# Minibinder variants against a phage major tail protein

The target was the phage major tail protein, TP901-1 family, from Clostridia.

Target sequence: MTIRKRQIQANYLKVNDKYELLGTGFTELNENPGAQSASKRYINQSSAIQSVTGYEWNTSFNADQILSEAAIEHIKSVGEMQKTGVDTEAEYIIVDLDKPAETTGFRARKLKVAIAVEAFEATEGELGMTGSFLGISDPIEGTFDTNEKTFKEGFKLKA

Starting minibinder: GNYDYRYEDLPENLKRMFKEKEFRDLLEKYIDNMNQFLSAFESLAKKKGFPLTVADFADLGKFLMAQLEQQ

This is the structural model for those sequences.
Amino acid sequence: MTIRKRQIQANYLKVNDKYELLGTGFTELNENPGAQSASKRYINQSSAIQSVTGYEWNTSFNADQILSEAAIEHIKSVGEMQKTGVDTEAEYIIVDLDKPAETTGFRARKLKVAIAVEAFEATEGELGMTGSFLGISDPIEGTFDTNEKTFKEGFKLKA
Amino acid sequence: GNYDYRYEDLPENLKRMFKEKEFRDLLEKYIDNMNQFLSAFESLAKKKGFPLTVADFADLGKFLMAQLEQQ
């Protein structure tokens, strides 16, 4: 019996043309693929045919408002200034640190997301925020270099 | 196990960093948050002039998970 292990992942958001690690201040980053399904029964079948029809991908976040963190300030500004449309959009990268590439870097997935700030929470002298990154593109598999902070399409696992 | 990575398995570059208390303190402080650990470690390494390679990131992740598993 295999006990599930915590995945080793790092998460980056592109802010001001730089990929920023969502580290300091982020207390939760929960990926939800959001699979959608449909069920159909053709008249000559006794059972319905079920299929996955699409994905409403999102990642929920919970973060403290750390003034010196570029990603935090950017996300905060989207909510504070009630930005919409393209002004909410950013590149988001999920890096699997347990999957090194044959080249420099690690297996990664890149999505375009809309930043949806849902709440600002002020509790006991500390400011926080909650919301979601809403997927607005298909994921692209590639390789992320954690030193250069660059993404390249294509990934081949190091043997 | 998958996470029986020990201090002596670390590359020499990381071993040098972990000889300093400030780096060891990051491990204790951020044991349960990979993103926060990596962010703080990278920042401290930059501040102190230690190079941090891509391979070091992989080893840091493995080491953190091994430490968490022992709790």

All structures and effects described here were computational predictions, and none was confirmed by experiment.

## Round 1: D32T + A58I

In the starting binder, loop residue Asp32 grazed the target's Arg6, and Ala58 in helix 4 rested against the target's Phe106. Replacing them with threonine and isoleucine was predicted to be severely damaging. The variant could not be placed reliably on the target. A branched isoleucine may have crowded Phe106, but either mutation could have been responsible.

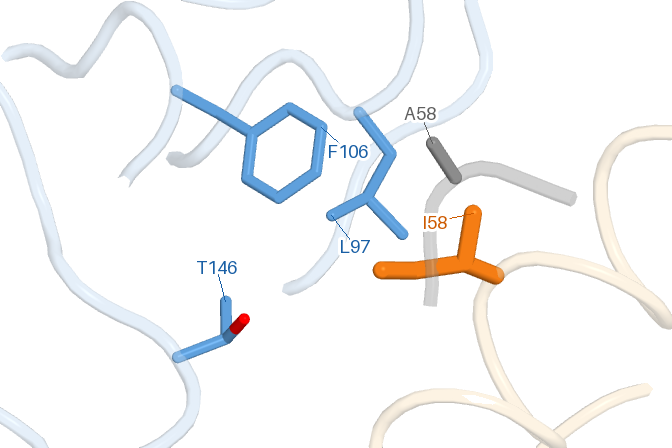
A58I is shown with the old side chain in gray, the new one in orange, and target residues Leu97, Phe106 and Thr146 in blue. These views use one predicted model apiece and draw its polar contacts as dashes; the text follows the consensus of the predictions, so the two can differ.

## Round 2: F57Y

Phe57, in binder helix 4, lay against the target's Phe106 and Thr146. Tyrosine here was predicted to be highly advantageous, and this variant became the baseline. The ring kept both contacts and added a hydrogen bond to the target's Lys149. The hydroxyl probably suited the polar edge of this patch while leaving the aromatic packing intact.

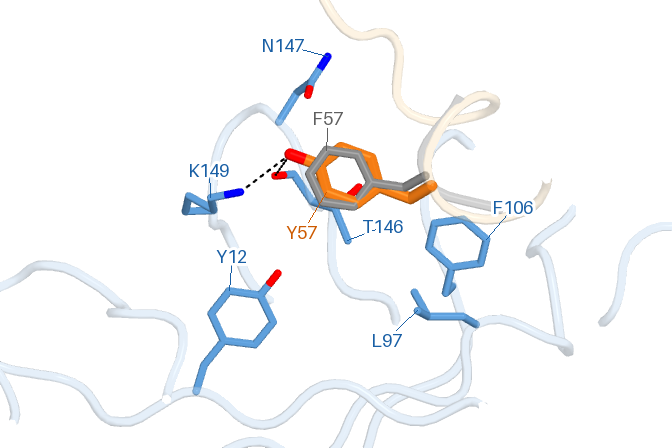
F57Y is shown with target residues Phe106, Thr146 and Lys149.

## Round 3: L68Y

Farther along helix 4, Leu68 had no consistent target contact in the baseline. A change to tyrosine was predicted to be very damaging. Tyr68 found no steady partner either, and the binder's Gln36 lost its packing against the target's Gly23. The local contacts did not explain so large a penalty.

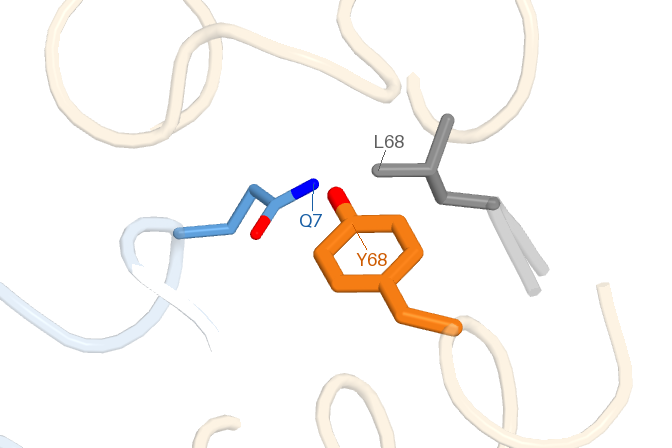
L68Y is shown with the target's Gln7.

## Round 4: M34Y

Met34, in binder helix 3, leaned on the target's Ile8 and Leu97. Substituting tyrosine was predicted to be strongly damaging. Yet the ring reached both residues, and the binder's Leu38 gained contact with the target's Leu21. A flexible methionine may have fitted this aliphatic surface better than a rigid ring, although the contacts alone showed no defect.

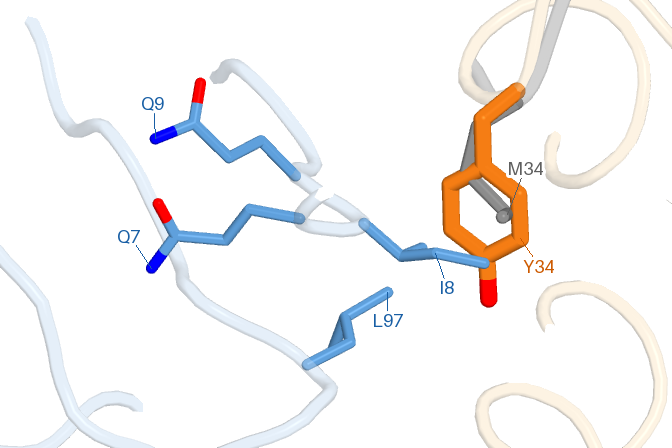
M34Y is shown with target residues Ile8 and Leu97.

## Round 5: N35H + L52F

Asn35 in helix 3 sat against the target's Ala10, Asn11 and Leu22, hydrogen bonding to both the backbone and side chain of Asn11. The binder's loop residue Leu52 bonded through its backbone to the target's Asn147. Together, the mutations were predicted to be severely damaging, and no dependable binding mode emerged. Since phenylalanine could in principle keep a backbone bond, loss of the Asn35 amide seemed the likelier cause, though it was not isolated.

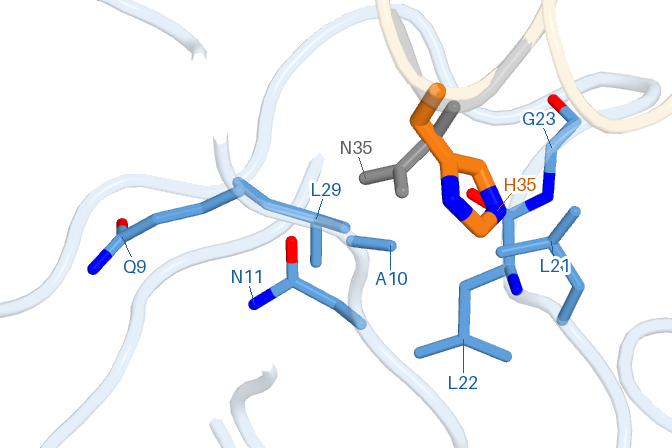
N35H is overlaid on the earlier design's pose, with target residues Ala10, Asn11 and Leu22.

## Round 6: M34N + N35Q

This pair put a polar residue where the binder's Met34 met the target's Ile8 and Leu97, and lengthened the amide bonded to the target's Asn11. It was predicted to be highly damaging, leaving the binder's placement uncertain. Lost hydrophobic contact, an amide pushed out of register, or both could have accounted for that.

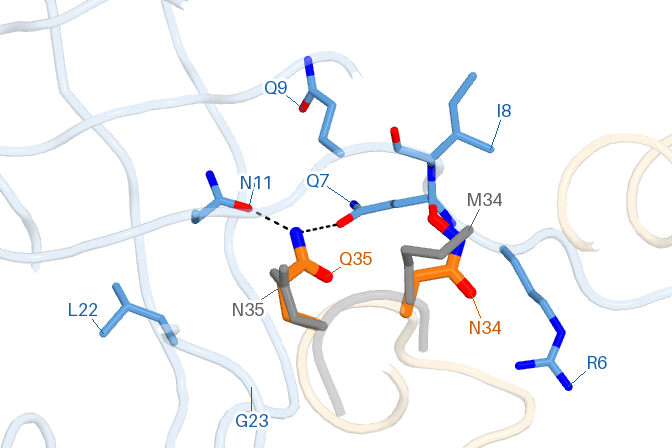
M34N + N35Q is shown with target residues Ile8, Asn11 and Leu22.

## Round 7: L68R

The binder's Leu68, still without a steady target partner, was changed to arginine. The mutation was predicted to be advantageous and joined the baseline. Arg68 sat near the target's Arg6, an unpromising pairing of like charges, while the binder's Met34 and Asn35 lost some packing. These contacts did not account for the gain.

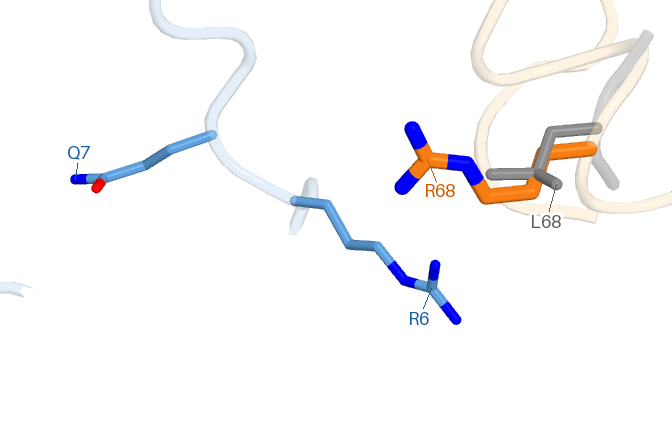
L68R is shown with target residues Arg6 and Gln7.

## Round 8: M34A

In this baseline, the binder's Met34 rested on the target's Ile8. Trimming it to alanine was predicted to be very damaging. Ala34 only brushed the target's Ile8 and Gln9, although neighbouring Asn35 regained packing against the target's Asn11. Taken with the tyrosine result, this suggested that position 34 needed both hydrophobic reach and flexibility.

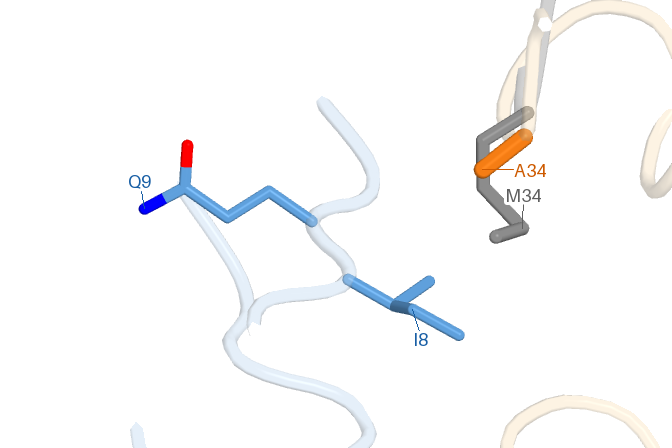
M34A is shown with target residues Ile8 and Gln9.

## Round 9: T53K + A58G

The binder's loop residue Thr53 skimmed the target's Asn147, while Ala58 contacted the target's Phe106. The double mutation was predicted to be advantageous, and both changes were carried forward. Lys53 remained peripheral, and Gly58 made only slight contact with the target's Leu97 and Phe106. Elsewhere, binder residues Met34, Asn35 and Lys62 picked up packing against the target's Leu97, Ala10 and Asp98, respectively. Removing a methyl group may have let helix 4 settle closer, but the lysine's contribution could not be separated.

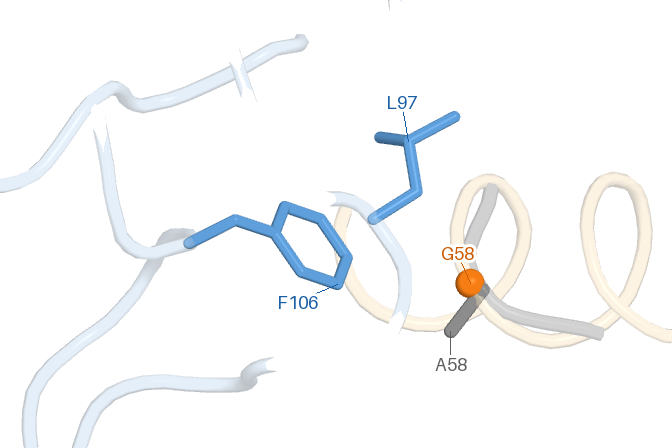
A58G is shown with target residues Leu97 and Phe106.

## Round 10: Y57E

The binder's Tyr57 still lay against the target's Phe106 and Thr146, although its bond to Lys149 was no longer evident. Glutamate in its place was predicted to be severely damaging, and the complex had no reliable arrangement. A charged carboxylate presumably could not replace an aromatic ring against Phe106.

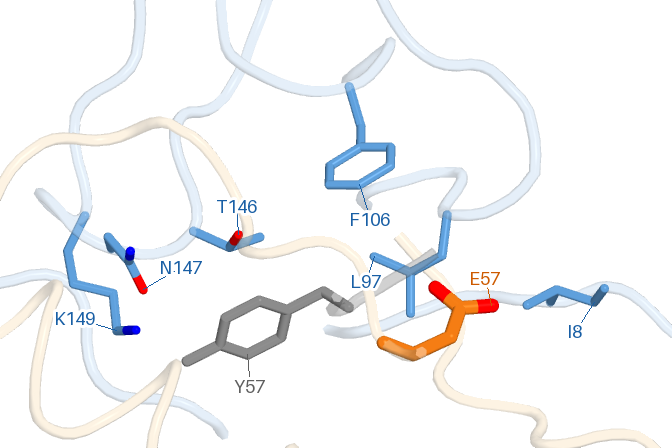
Y57E is overlaid on the earlier design's pose, with target residues Phe106, Thr146 and Lys149.

## Round 11: K53R

Lys53 in the binder loop made only glancing contact with the target's Asn147. Arginine was predicted to be tolerated, with no clear gain, so lysine stayed. Arg53 touched Asn147 just as lightly, consistent with an exchange of similar side chains at the rim.

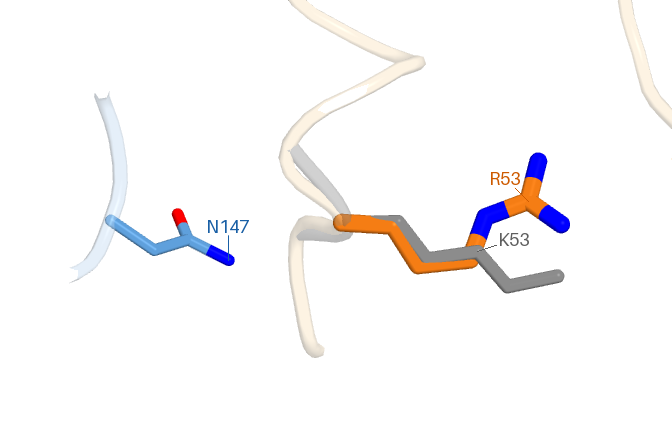
K53R is shown with the target's Asn147.

## Round 12: Y3R + N33Q

Both positions lay in binder loops. Tyr3 contacted the target's Ile8 and hydrogen bonded to its Arg6 backbone, while Asn33 bonded to the target's Phe26 backbone. The combination was predicted to be strongly damaging. Arg3 had no lasting contact, Gln33 merely grazed Phe26, and the binder's Asn35 and Lys62 lost packing against the target's Leu21 and Asp98. Losing the backbone bonds may have loosened the interface.

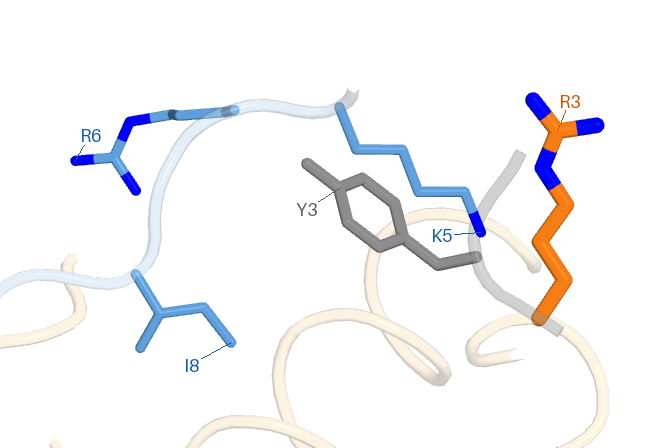
Y3R is shown with target residues Lys5, Arg6 and Ile8.

## Round 13: R68P

The binder's Arg68 lay against the target's Arg6 despite their shared charge. Proline was predicted to be about neutral, and the baseline kept arginine. Pro68 made no steady contact, while the binder's Asp32 formed a salt bridge with Arg6 that may have compensated. So near the chain's end, proline probably had little helix to disrupt.

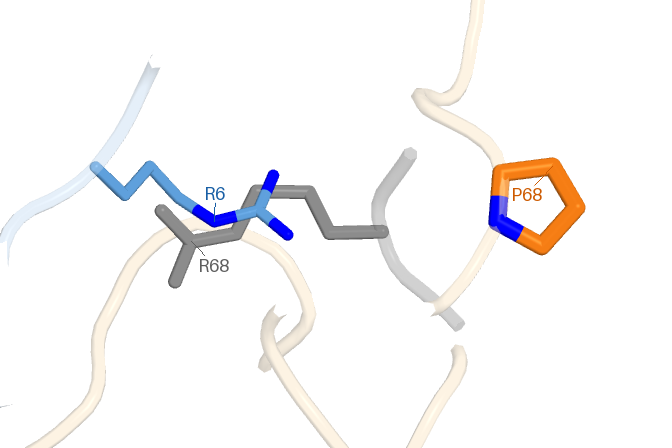
R68P is shown with the target's Arg6.

## Round 14: Q36Y

Gln36 in helix 3 covered the target's Gly23 and hydrogen bonded to its Phe26 backbone. The tyrosine mutation was predicted to be damaging. Tyr36 nevertheless spread across the target loop from Gly23 to Phe26, bonding to the backbones of Gly25 and Phe26. The binder's Asn35 gained a bond to the target's Leu22 backbone, but its Ser39 lost contact with Gly23. The larger ring may have disturbed how the helix sat on this loop.

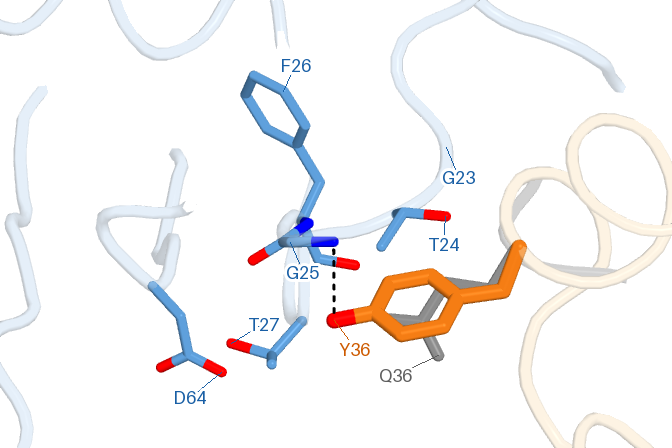
Q36Y is shown with target residues Gly23, Thr24, Gly25 and Phe26.

## Round 15: Y3I

The binder's Tyr3, which met the target's Ile8 and Arg6 backbone, was changed alone. Isoleucine was predicted to be tolerated but was not adopted. Ile3 held no steady contact, so the tyrosine's interactions appeared dispensable. The penalty in round 12 therefore more likely came from N33Q or from introducing arginine near the target's basic N-terminus.

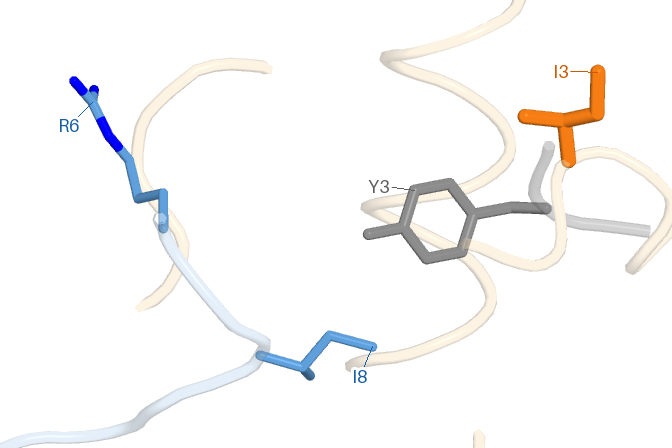
Y3I is shown with target residues Arg6 and Ile8.

## Round 16: A55F + G58W

In helix 4, Ala55 lightly touched the target's Phe106, and Gly58 skimmed its Leu97 and Phe106. Installing two large aromatics was predicted to be highly damaging. The binder shifted, leaving Phe55 without a steady partner and Trp58 just reaching the target's Gln9. Packing by other binder residues against the target's Leu21, Leu97 and Thr104 was lost. As in round 1, bulk at position 58 was a plausible but unisolated cause.

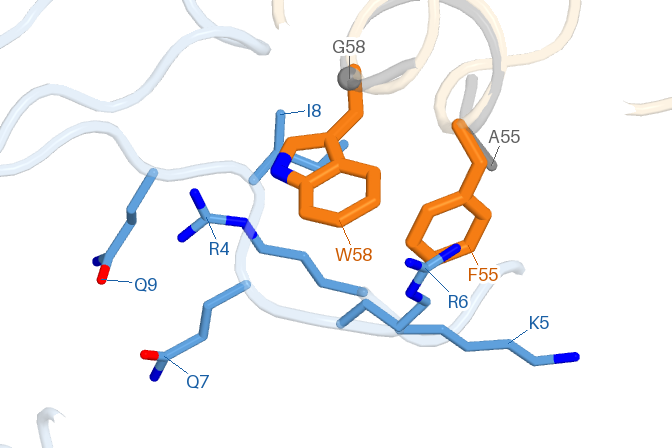
A55F + G58W is shown with the old binder overlaid on the new pose, alongside target residues Arg6, Ile8 and Gln9.

## Round 17: A55K

The binder's Ala55, at the edge of the target's Phe106, became lysine. The predicted effect was essentially neutral, and the baseline stood. Lys55 still only brushed Phe106, and the binder's Met34 lost contact with the target's Leu97. The flexible lysine could probably point toward solvent.

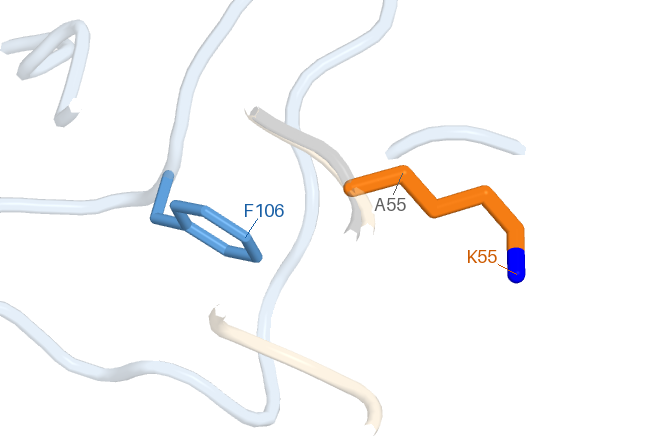
A55K is shown with the target's Phe106.

## The resulting design and what the predictions favored

The best design was the round 9 variant, carrying T53K + F57Y + A58G + L68R. Together these mutations were predicted to be highly advantageous over the start, with a confidently modelled interface.

Final sequence: GNYDYRYEDLPENLKRMFKEKEFRDLLEKYIDNMNQFLSAFESLAKKKGFPLKVADYGDLGKFLMAQREQQ

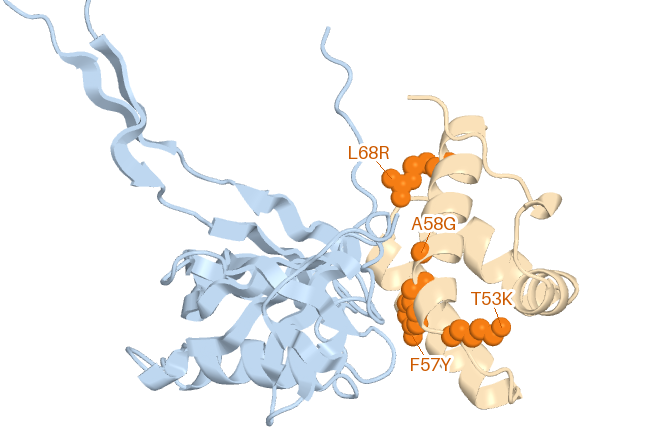
The whole final complex is shown with the target in pale blue, the binder in pale orange, and side chains that differ from the start as orange spheres.

The predictions favored a binder that met the target's exposed backbone with amides: Asn35 at the target's Asn11, and Asn33 and Gln36 at its Phe26. Binder residues Ser39, Glu42 and the Leu52 backbone added polar contacts to the target's Thr24, Lys149 and Asn147, respectively.

For packing, they favored an aromatic at binder position 57, preferably tyrosine, against the target's Phe106 and Thr146, and a flexible methionine at 34 near the target's Ile8 and Leu97. The binder's Val54 and Met65 also packed but were never varied. A small residue at 58 looked preferable, though only paired mutations tested it.

Binder positions 3, 53 and 55 tolerated some substitution, and 68 favored arginine or proline over leucine or tyrosine. The predictions argued against tyrosine or alanine at 34, glutamate at 57, bulk at 58, and reshaping the backbone-binding amides, even when a replacement made more contacts.